Target, a DUF2622 domain-containing protein from an unclassified Cupriavidus: MQYLVRVTIHNGTGEEYAALHKQMEAISFHRYVRDGSTGKYSVLPDATYIGERAEDGGSIRDAVSRIAATCAPAKAAPEVFVTLSSGTWWSGLRQAA

Starting binder, a 120-residue nanobody (VHH): DVQLVESGGGLVQAGGSLGLSCAASGTISDWDMMGWYRQAPGKQREMVATSVTDSFTVYADSAKGRFTISRDNAKNTVYLQMNSLKPEDTAVYYCNYIEFDSLRRAKHYWGQGTQVTVSS

The site was mostly helical, spanning target residues Gln23 to Ile27 and Ser59 to Thr70, with Arg53 on a strand and Glu55, Pro73 and Ala77 in loops. All three binder CDRs touched it. Numbering is sequential along each chain, with no antibody scheme, and every replacement is in the binder. Structures and outcomes alike were computed, so each verdict reflects a prediction rather than an assay.

## Mutant 1: CDR2

The replacement p.Ser55Thr changed a residue that only grazed target Glu55. It was predicted to be tolerated, and the starting design remained the current lead. Thr55 packed against Glu55, but one extra methyl group apparently added too little to matter.

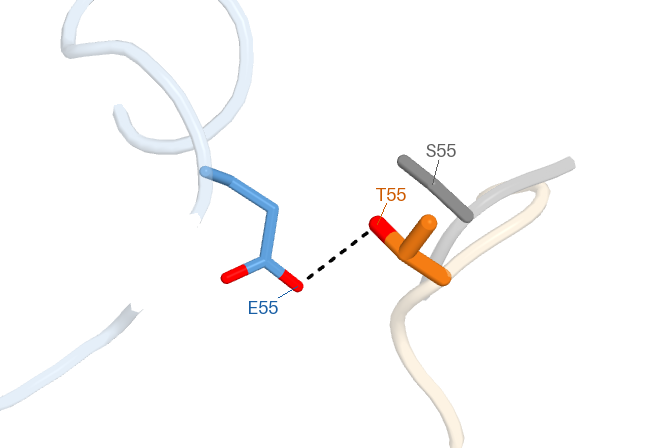
Close-up of p.Ser55Thr beside target Glu55, with the old side chain gray, the new one orange and target residues blue. Throughout, dashed lines are the polar contacts of just the one model drawn; a bond that most other predictions lack is treated as absent in the text.

## Mutant 2: CDR1

In p.Trp31Asp, the outgoing tryptophan had packed on target Asp62 and Arg66 and made a backbone hydrogen bond to Arg66. The modelled interface improved, making this the current lead. Asp31 kept only the hydrogen bond. In CDR3, however, Arg105 and Ala106 gained contacts with target Ala74, and His108 hydrogen-bonded to the backbone of target Thr70. Removing the bulky indole may have let the binder settle closer there.

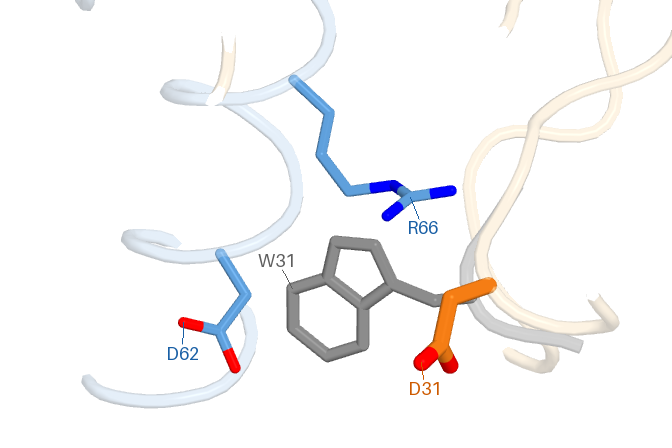
The p.Trp31Asp replacement with target Asp62 and Arg66.

## Mutant 3: CDR2 and CDR3

Next came p.Phe56Val + p.His108Phe. Phe56 had rested on target Ile27, Arg53, Glu55 and Ala63, while His108 bonded to the target's Thr70 backbone and packed on Pro73. The pair was computed to be favorable and was carried forward. Val56 retained Ile27 and Ala63, and Phe108 covered Thr70 and Pro73. Binder Thr53, Ser55 and Phe100 gained packing, though Ala106 lost its backbone bond. Nonpolar contact plausibly outweighed the lost hydrogen bonds, but this mutant could not separate the two replacements.

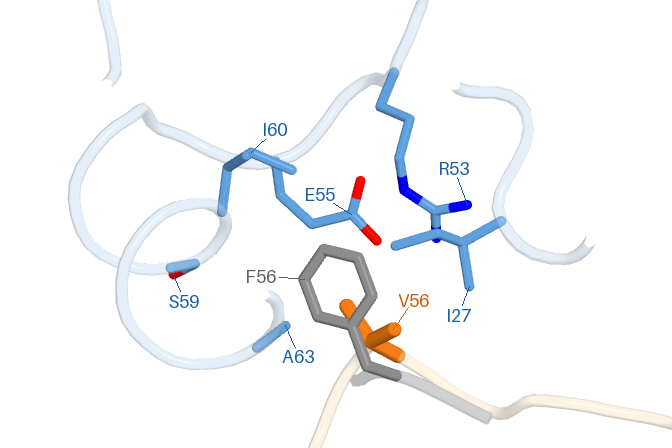
The p.Phe56Val replacement among target Ile27, Arg53, Glu55, Ser59, Ile60 and Ala63.

## Mutant 4: CDR2 and CDR3

With p.Val56Tyr + p.Ile98His, the binder gave up a valine on target Ile27 and Ala63 and an isoleucine on target Thr70. This was predicted to be severely damaging and was dropped. No reliable binding pose emerged, so new contacts could not be read. Both replacements put polar rings where aliphatic side chains had packed, and either could have been responsible.

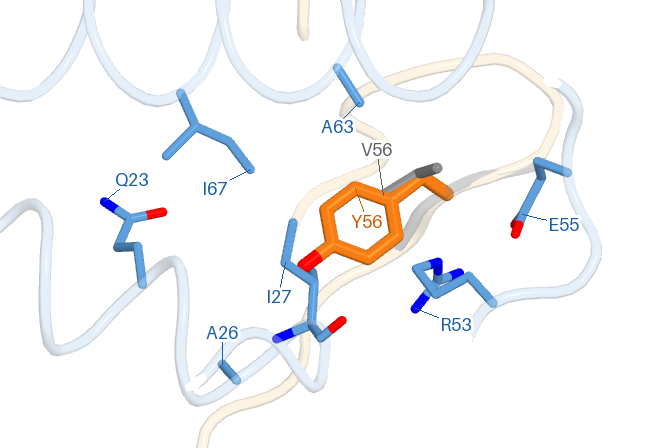
The p.Val56Tyr replacement laid onto the earlier design's pose, near target Ile27, Arg53, Glu55 and Ala63.

## Mutant 5: CDR3

The reversion p.Phe108His removed the phenyl ring lying on target Thr70 and Pro73. The modelled interface deteriorated, so Phe108 stayed. Histidine hardly reached either residue, and binder Ser55 lost its packing on target Glu55. This isolated position 108, suggesting that a nonpolar ring suited the proline and the threonine methyl better than imidazole did.

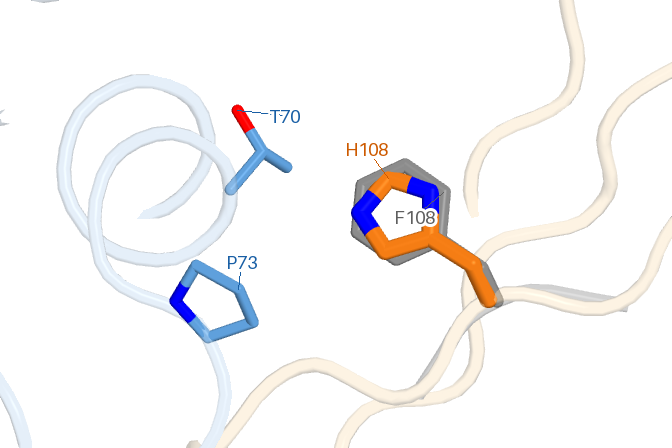
The p.Phe108His replacement beside target Thr70 and Pro73.

## Mutant 6: CDR3

Before p.Ala106Pro, the alanine packed against target Ala69, Thr70 and Pro73. The replacement was predicted to boost binding and joined the current lead. Pro106 packed on Ala69 and Pro73, the backbone bond to target Arg66 passed from binder Asp31 to Asp32, and binder Arg105 left target Lys75. The contacts did not explain the gain; proline may have stiffened the loop in a useful shape.

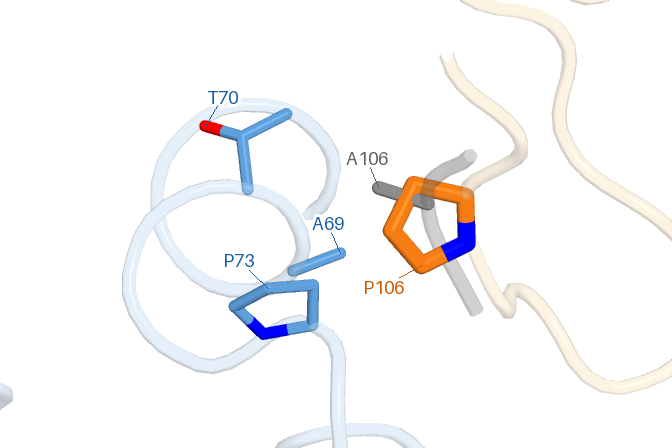
The p.Ala106Pro replacement with target Ala69, Thr70 and Pro73.

## Mutant 7: CDR1 and CDR3

This mutant combined p.Asp30Asn + p.Asp31Asn + p.Arg104Trp + p.Pro106Asn. Asp30 had brushed target Arg66, and Asp31 formed a salt bridge with it. Arg104, close to that same positive charge, bonded to target Ser65 and packed on Ala77, while Pro106 lay on target Ala69 and Pro73. The set was computed to be highly unfavorable and was discarded. Without a trustworthy pose, the cause stayed open: lost acidic groups, added bulk and a loosened loop were all candidates.

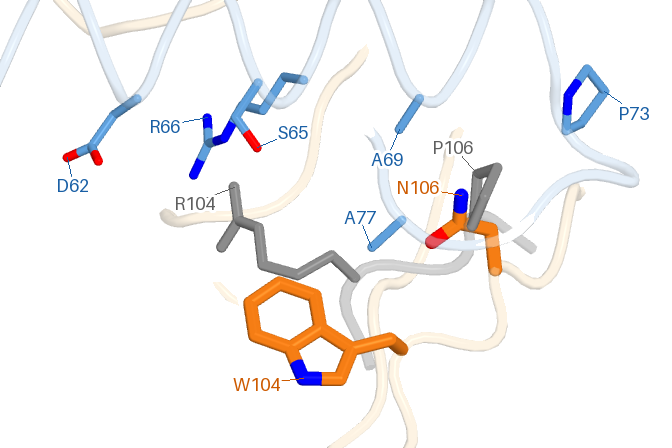
The p.Arg104Trp + p.Pro106Asn replacements laid onto the earlier design's pose, near target Ser65, Arg66, Ala69, Pro73 and Ala77.

## Mutant 8: CDR2

The replacement p.Thr53Ser trimmed a side chain that packed on target Ala63. Predicted binding was essentially unchanged, and the current lead kept threonine. Ser53 made no consistent target contact, implying that this packing contributed little.

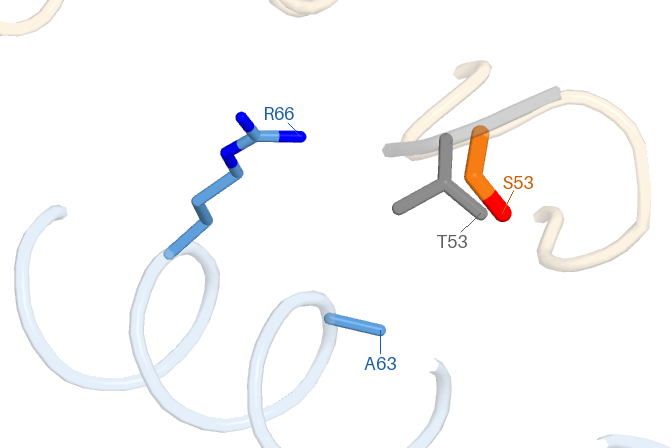
The p.Thr53Ser replacement near target Ala63 and Arg66.

## Mutant 9: CDR2

In p.Val58Ala + p.Tyr59Phe, the valine had packed on target Gln23 and Ile67, and the tyrosine had skimmed target Ala26. The pair was predicted to be advantageous and became part of the current lead. Ala58 packed on Ala26, Phe59 formed a backbone-to-backbone hydrogen bond with it, and framework Lys64 bonded to the backbone of target Glu25. Binder Val56 gained packing on target Glu55, and Asp31 took back the Arg66 bond from Asp32. Together, the smaller side chains probably let the main chains approach each other.

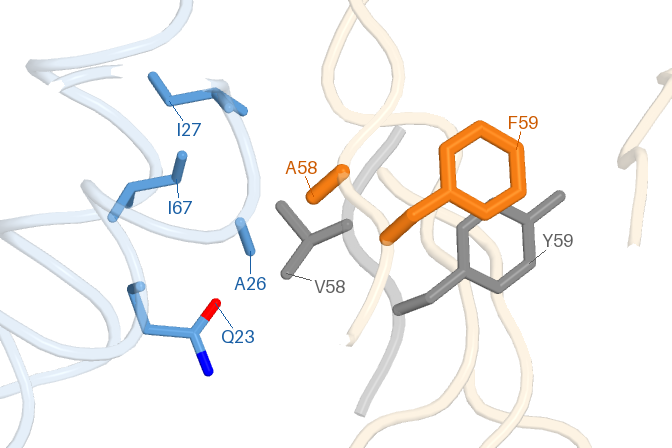
The p.Val58Ala + p.Tyr59Phe replacements with target Gln23, Ala26, Ile27 and Ile67.

## Mutant 10: CDR2

Here p.Ser55Thr was tried on the newer background, where serine lightly touched target Arg53, Glu55 and Ser59. It was computed to be neutral and was not retained. Threonine made the same faint contacts, consistent with a peripheral position.

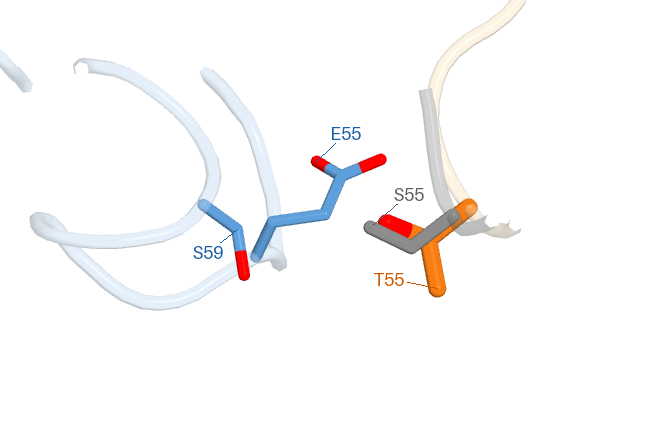
The p.Ser55Thr replacement near target Glu55 and Ser59.

## Mutant 11: CDR2 and CDR3

The pair p.Val52Leu + p.Pro106Gly replaced a valine that packed on target Ala63, Arg66 and Ile67, with a backbone bond to Arg66, and a proline on target Ala69, Thr70 and Pro73. The modelled interface deteriorated sharply, leaving the current lead in place. Leu52 kept the bond but lost its packing on Arg66, and Gly106 traded all its packing for a backbone bond with Pro73. New contacts from binder Val56, Phe100 and Arg105 did not compensate. A poorer fit at 52, a more flexible CDR3, or both could explain the loss.

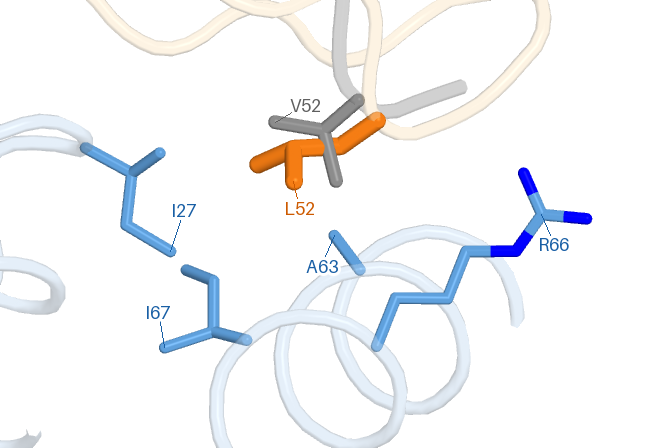
The p.Val52Leu replacement among target Ile27, Ala63, Arg66 and Ile67.

## Mutant 12: CDR2

In p.Thr53Met + p.Val56Tyr, both original residues had packed on target Ala63, and the valine also on Glu55. The combination was predicted to diminish binding greatly and was set aside. No dependable pose was found. Two larger side chains may have crowded the helix. Tyr56 had now appeared in two steep losses, though never alone.

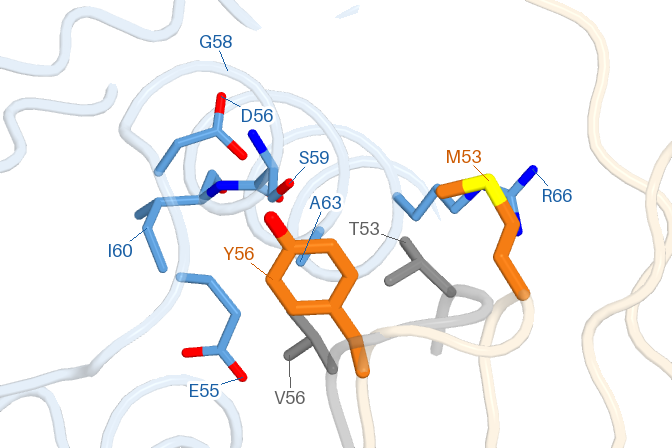
The p.Thr53Met + p.Val56Tyr replacements laid onto the earlier design's pose, near target Glu55, Ser59, Ile60, Ala63 and Arg66.

## Mutant 13: CDR3

With p.Arg104Gly, the binder shed a side chain that hydrogen-bonded to target Ser65 and packed on Ala77. This was predicted to be tolerated, and the current lead was unchanged. Gly104 merely brushed target Ala69. The arginine's contacts seemed dispensable, perhaps offset by repulsion from target Arg66.

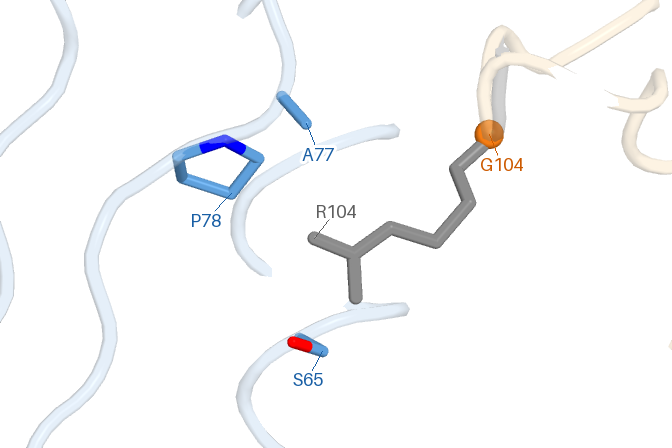
The p.Arg104Gly replacement with target Ser65, Ala77 and Pro78.

## Mutant 14: CDR1

The replacement p.Asp31Ser altered a residue with a backbone hydrogen bond to target Arg66. The modelled interface held steady, and Asp31 stayed. Serine preserved the bond, suggesting that the earlier gain here came more from removing tryptophan than from adding negative charge.

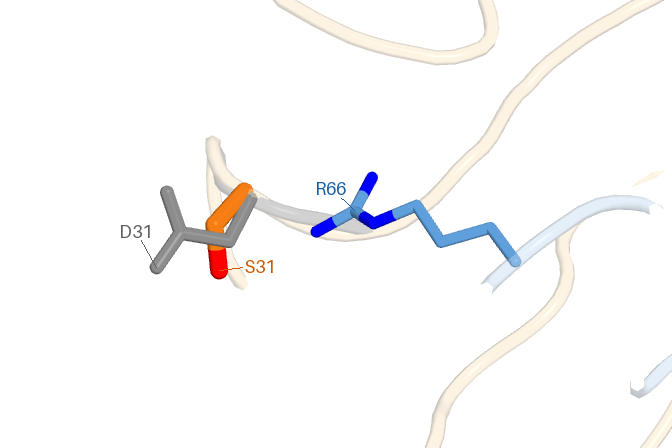
The p.Asp31Ser replacement beside target Arg66.

## Mutant 15: CDR2 and CDR3

This mutant carried p.Ser55Thr + p.Val56Ile + p.Ile98Val + p.Arg104Gly. Ser55 had grazed target Arg53, Glu55 and Ser59, and Val56 packed on target Glu55 and Ala63. Ile98 rested on target Thr70, and Arg104 contacted target Ser65 and Ala77. The set was computed to be favorable, and all four entered the current lead. Ile56 packed against target Ile27, Arg53, Glu55, Ser59, Ile60 and Ala63, whereas the other three made only slight contact. Since Thr55 and Gly104 had each been neutral alone, better filling by Ile56 was the likeliest cause, although it was not isolated.

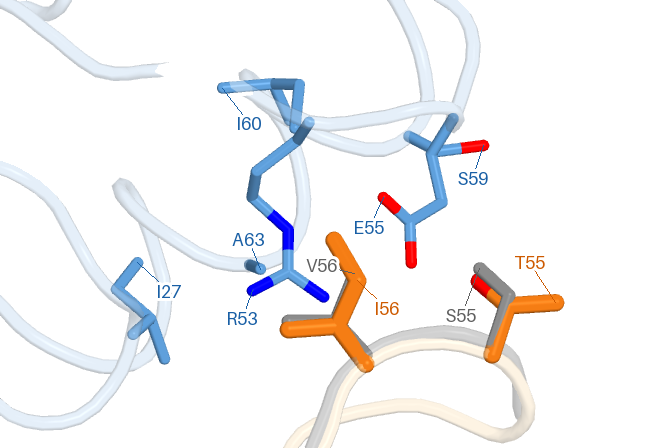
The p.Ser55Thr + p.Val56Ile replacements with target Ile27, Arg53, Glu55, Ser59, Ile60 and Ala63.

## Mutant 16: CDR2 and CDR3

Next was p.Thr55Leu + p.Phe59Tyr + p.Phe100Tyr + p.Leu103Phe. Thr55 had skimmed target Glu55 and Ser59, and Leu103 target Ala77. Phe59 shared a backbone bond with target Ala26, and Phe100 packed on target Arg66 and Thr70. Predicted to be damaging, the set was not kept. Contacts at 55 and 59 persisted, and Tyr100 added a bond to the Arg66 backbone, but Phe103 had no stable contact and binder Met33 lost its packing on Arg66. The new hydroxyl at 100 may have disturbed that packing, though no single replacement could be blamed.

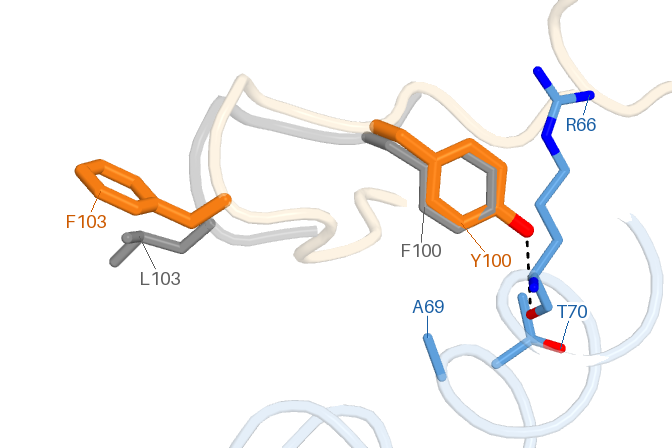
The p.Phe100Tyr + p.Leu103Phe replacements near target Arg66, Ala69 and Thr70.

## Mutant 17: CDR1

In p.Asp32Trp, the aspartate had only marginal contact with target Arg66. The replacement was computed to be neutral and was not adopted. Trp32 was just as marginal, although binder Asp31 gained a salt bridge with Arg66. Position 32 probably pointed away from the packed surface.

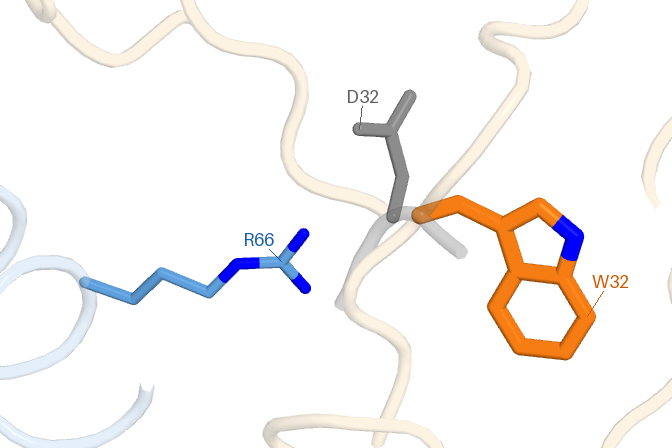
The p.Asp32Trp replacement near target Arg66.

## Mutant 18: CDR2 and CDR3

The set p.Val52Tyr + p.Ile56Leu + p.Ala58Ser + p.Phe100Trp changed four packing residues. On the target, Val52 had covered Ala63, Arg66 and Ile67, Ile56 the patch around Ile27 and Ile60, Ala58 Ala26, and Phe100 Arg66 and Thr70. It was predicted to diminish binding drastically, and the current lead stood. The mutant had no credible pose. Larger rings at 52 and 100 may have overfilled the interface, but the other replacements could also have contributed.

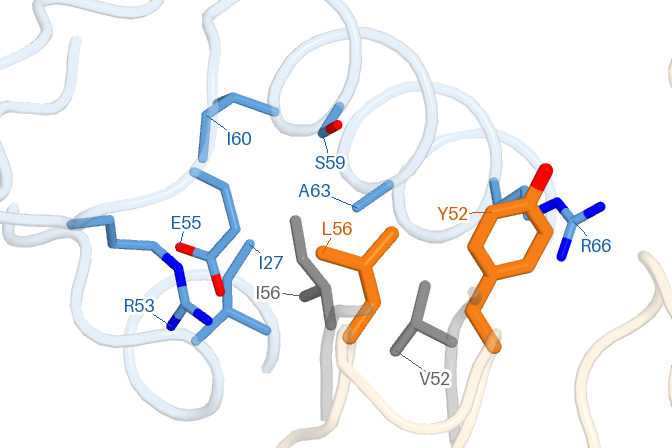
The p.Val52Tyr + p.Ile56Leu replacements laid onto the earlier design's pose, near target Ile27, Ile60, Ala63 and Arg66.

## What the predictions favored

Mutant 15 was the best design overall, with a confidently modelled interface predicted to be far better than the starting one. It carried p.Trp31Asp + p.Ser55Thr + p.Phe56Ile + p.Val58Ala + p.Tyr59Phe + p.Ile98Val + p.Arg104Gly + p.Ala106Pro + p.His108Phe.

Its sequence: DVQLVESGGGLVQAGGSLGLSCAASGTISDDDMMGWYRQAPGKQREMVATSVTDTITAFADSAKGRFTISRDNAKNTVYLQMNSLKPEDTAVYYCNYVEFDSLGRPKFYWGQGTQVTVSS

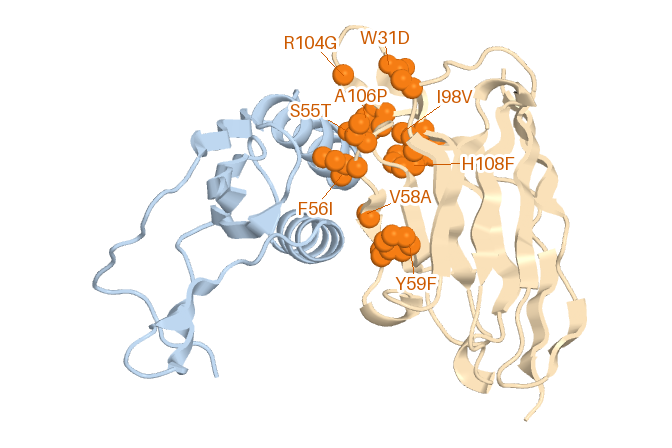
The whole final complex, with the target pale blue, the binder pale orange and side chains that differ from the start as orange spheres.

The predictions favored compact nonpolar side chains against the target's helices. In CDR2, that meant Val52 on target Ala63, Arg66 and Ile67, and Ile56 between target Ile27 and Ile60. Ala58 with Phe59 accompanied backbone bonding to target Ala26, supported by binder Lys64 at target Glu25. Target Arg66 and Thr70 were covered by binder Met33 and Phe100, while binder position 31 did best with a small residue bonding to Arg66 through the backbone. The target's Ala69, Thr70 and Pro73 patch suited a rigid Pro106 and an aromatic, nonpolar Phe108, both supported by single replacements.

Binder positions 32, 53, 55 and 104 tolerated the single replacements tried. The predictions argued against tryptophan at 31 and histidine at 108. On the weaker evidence of combined replacements, they also disfavored larger side chains at 52, tyrosine at 56, added bulk at 100 and loss of the proline at 106.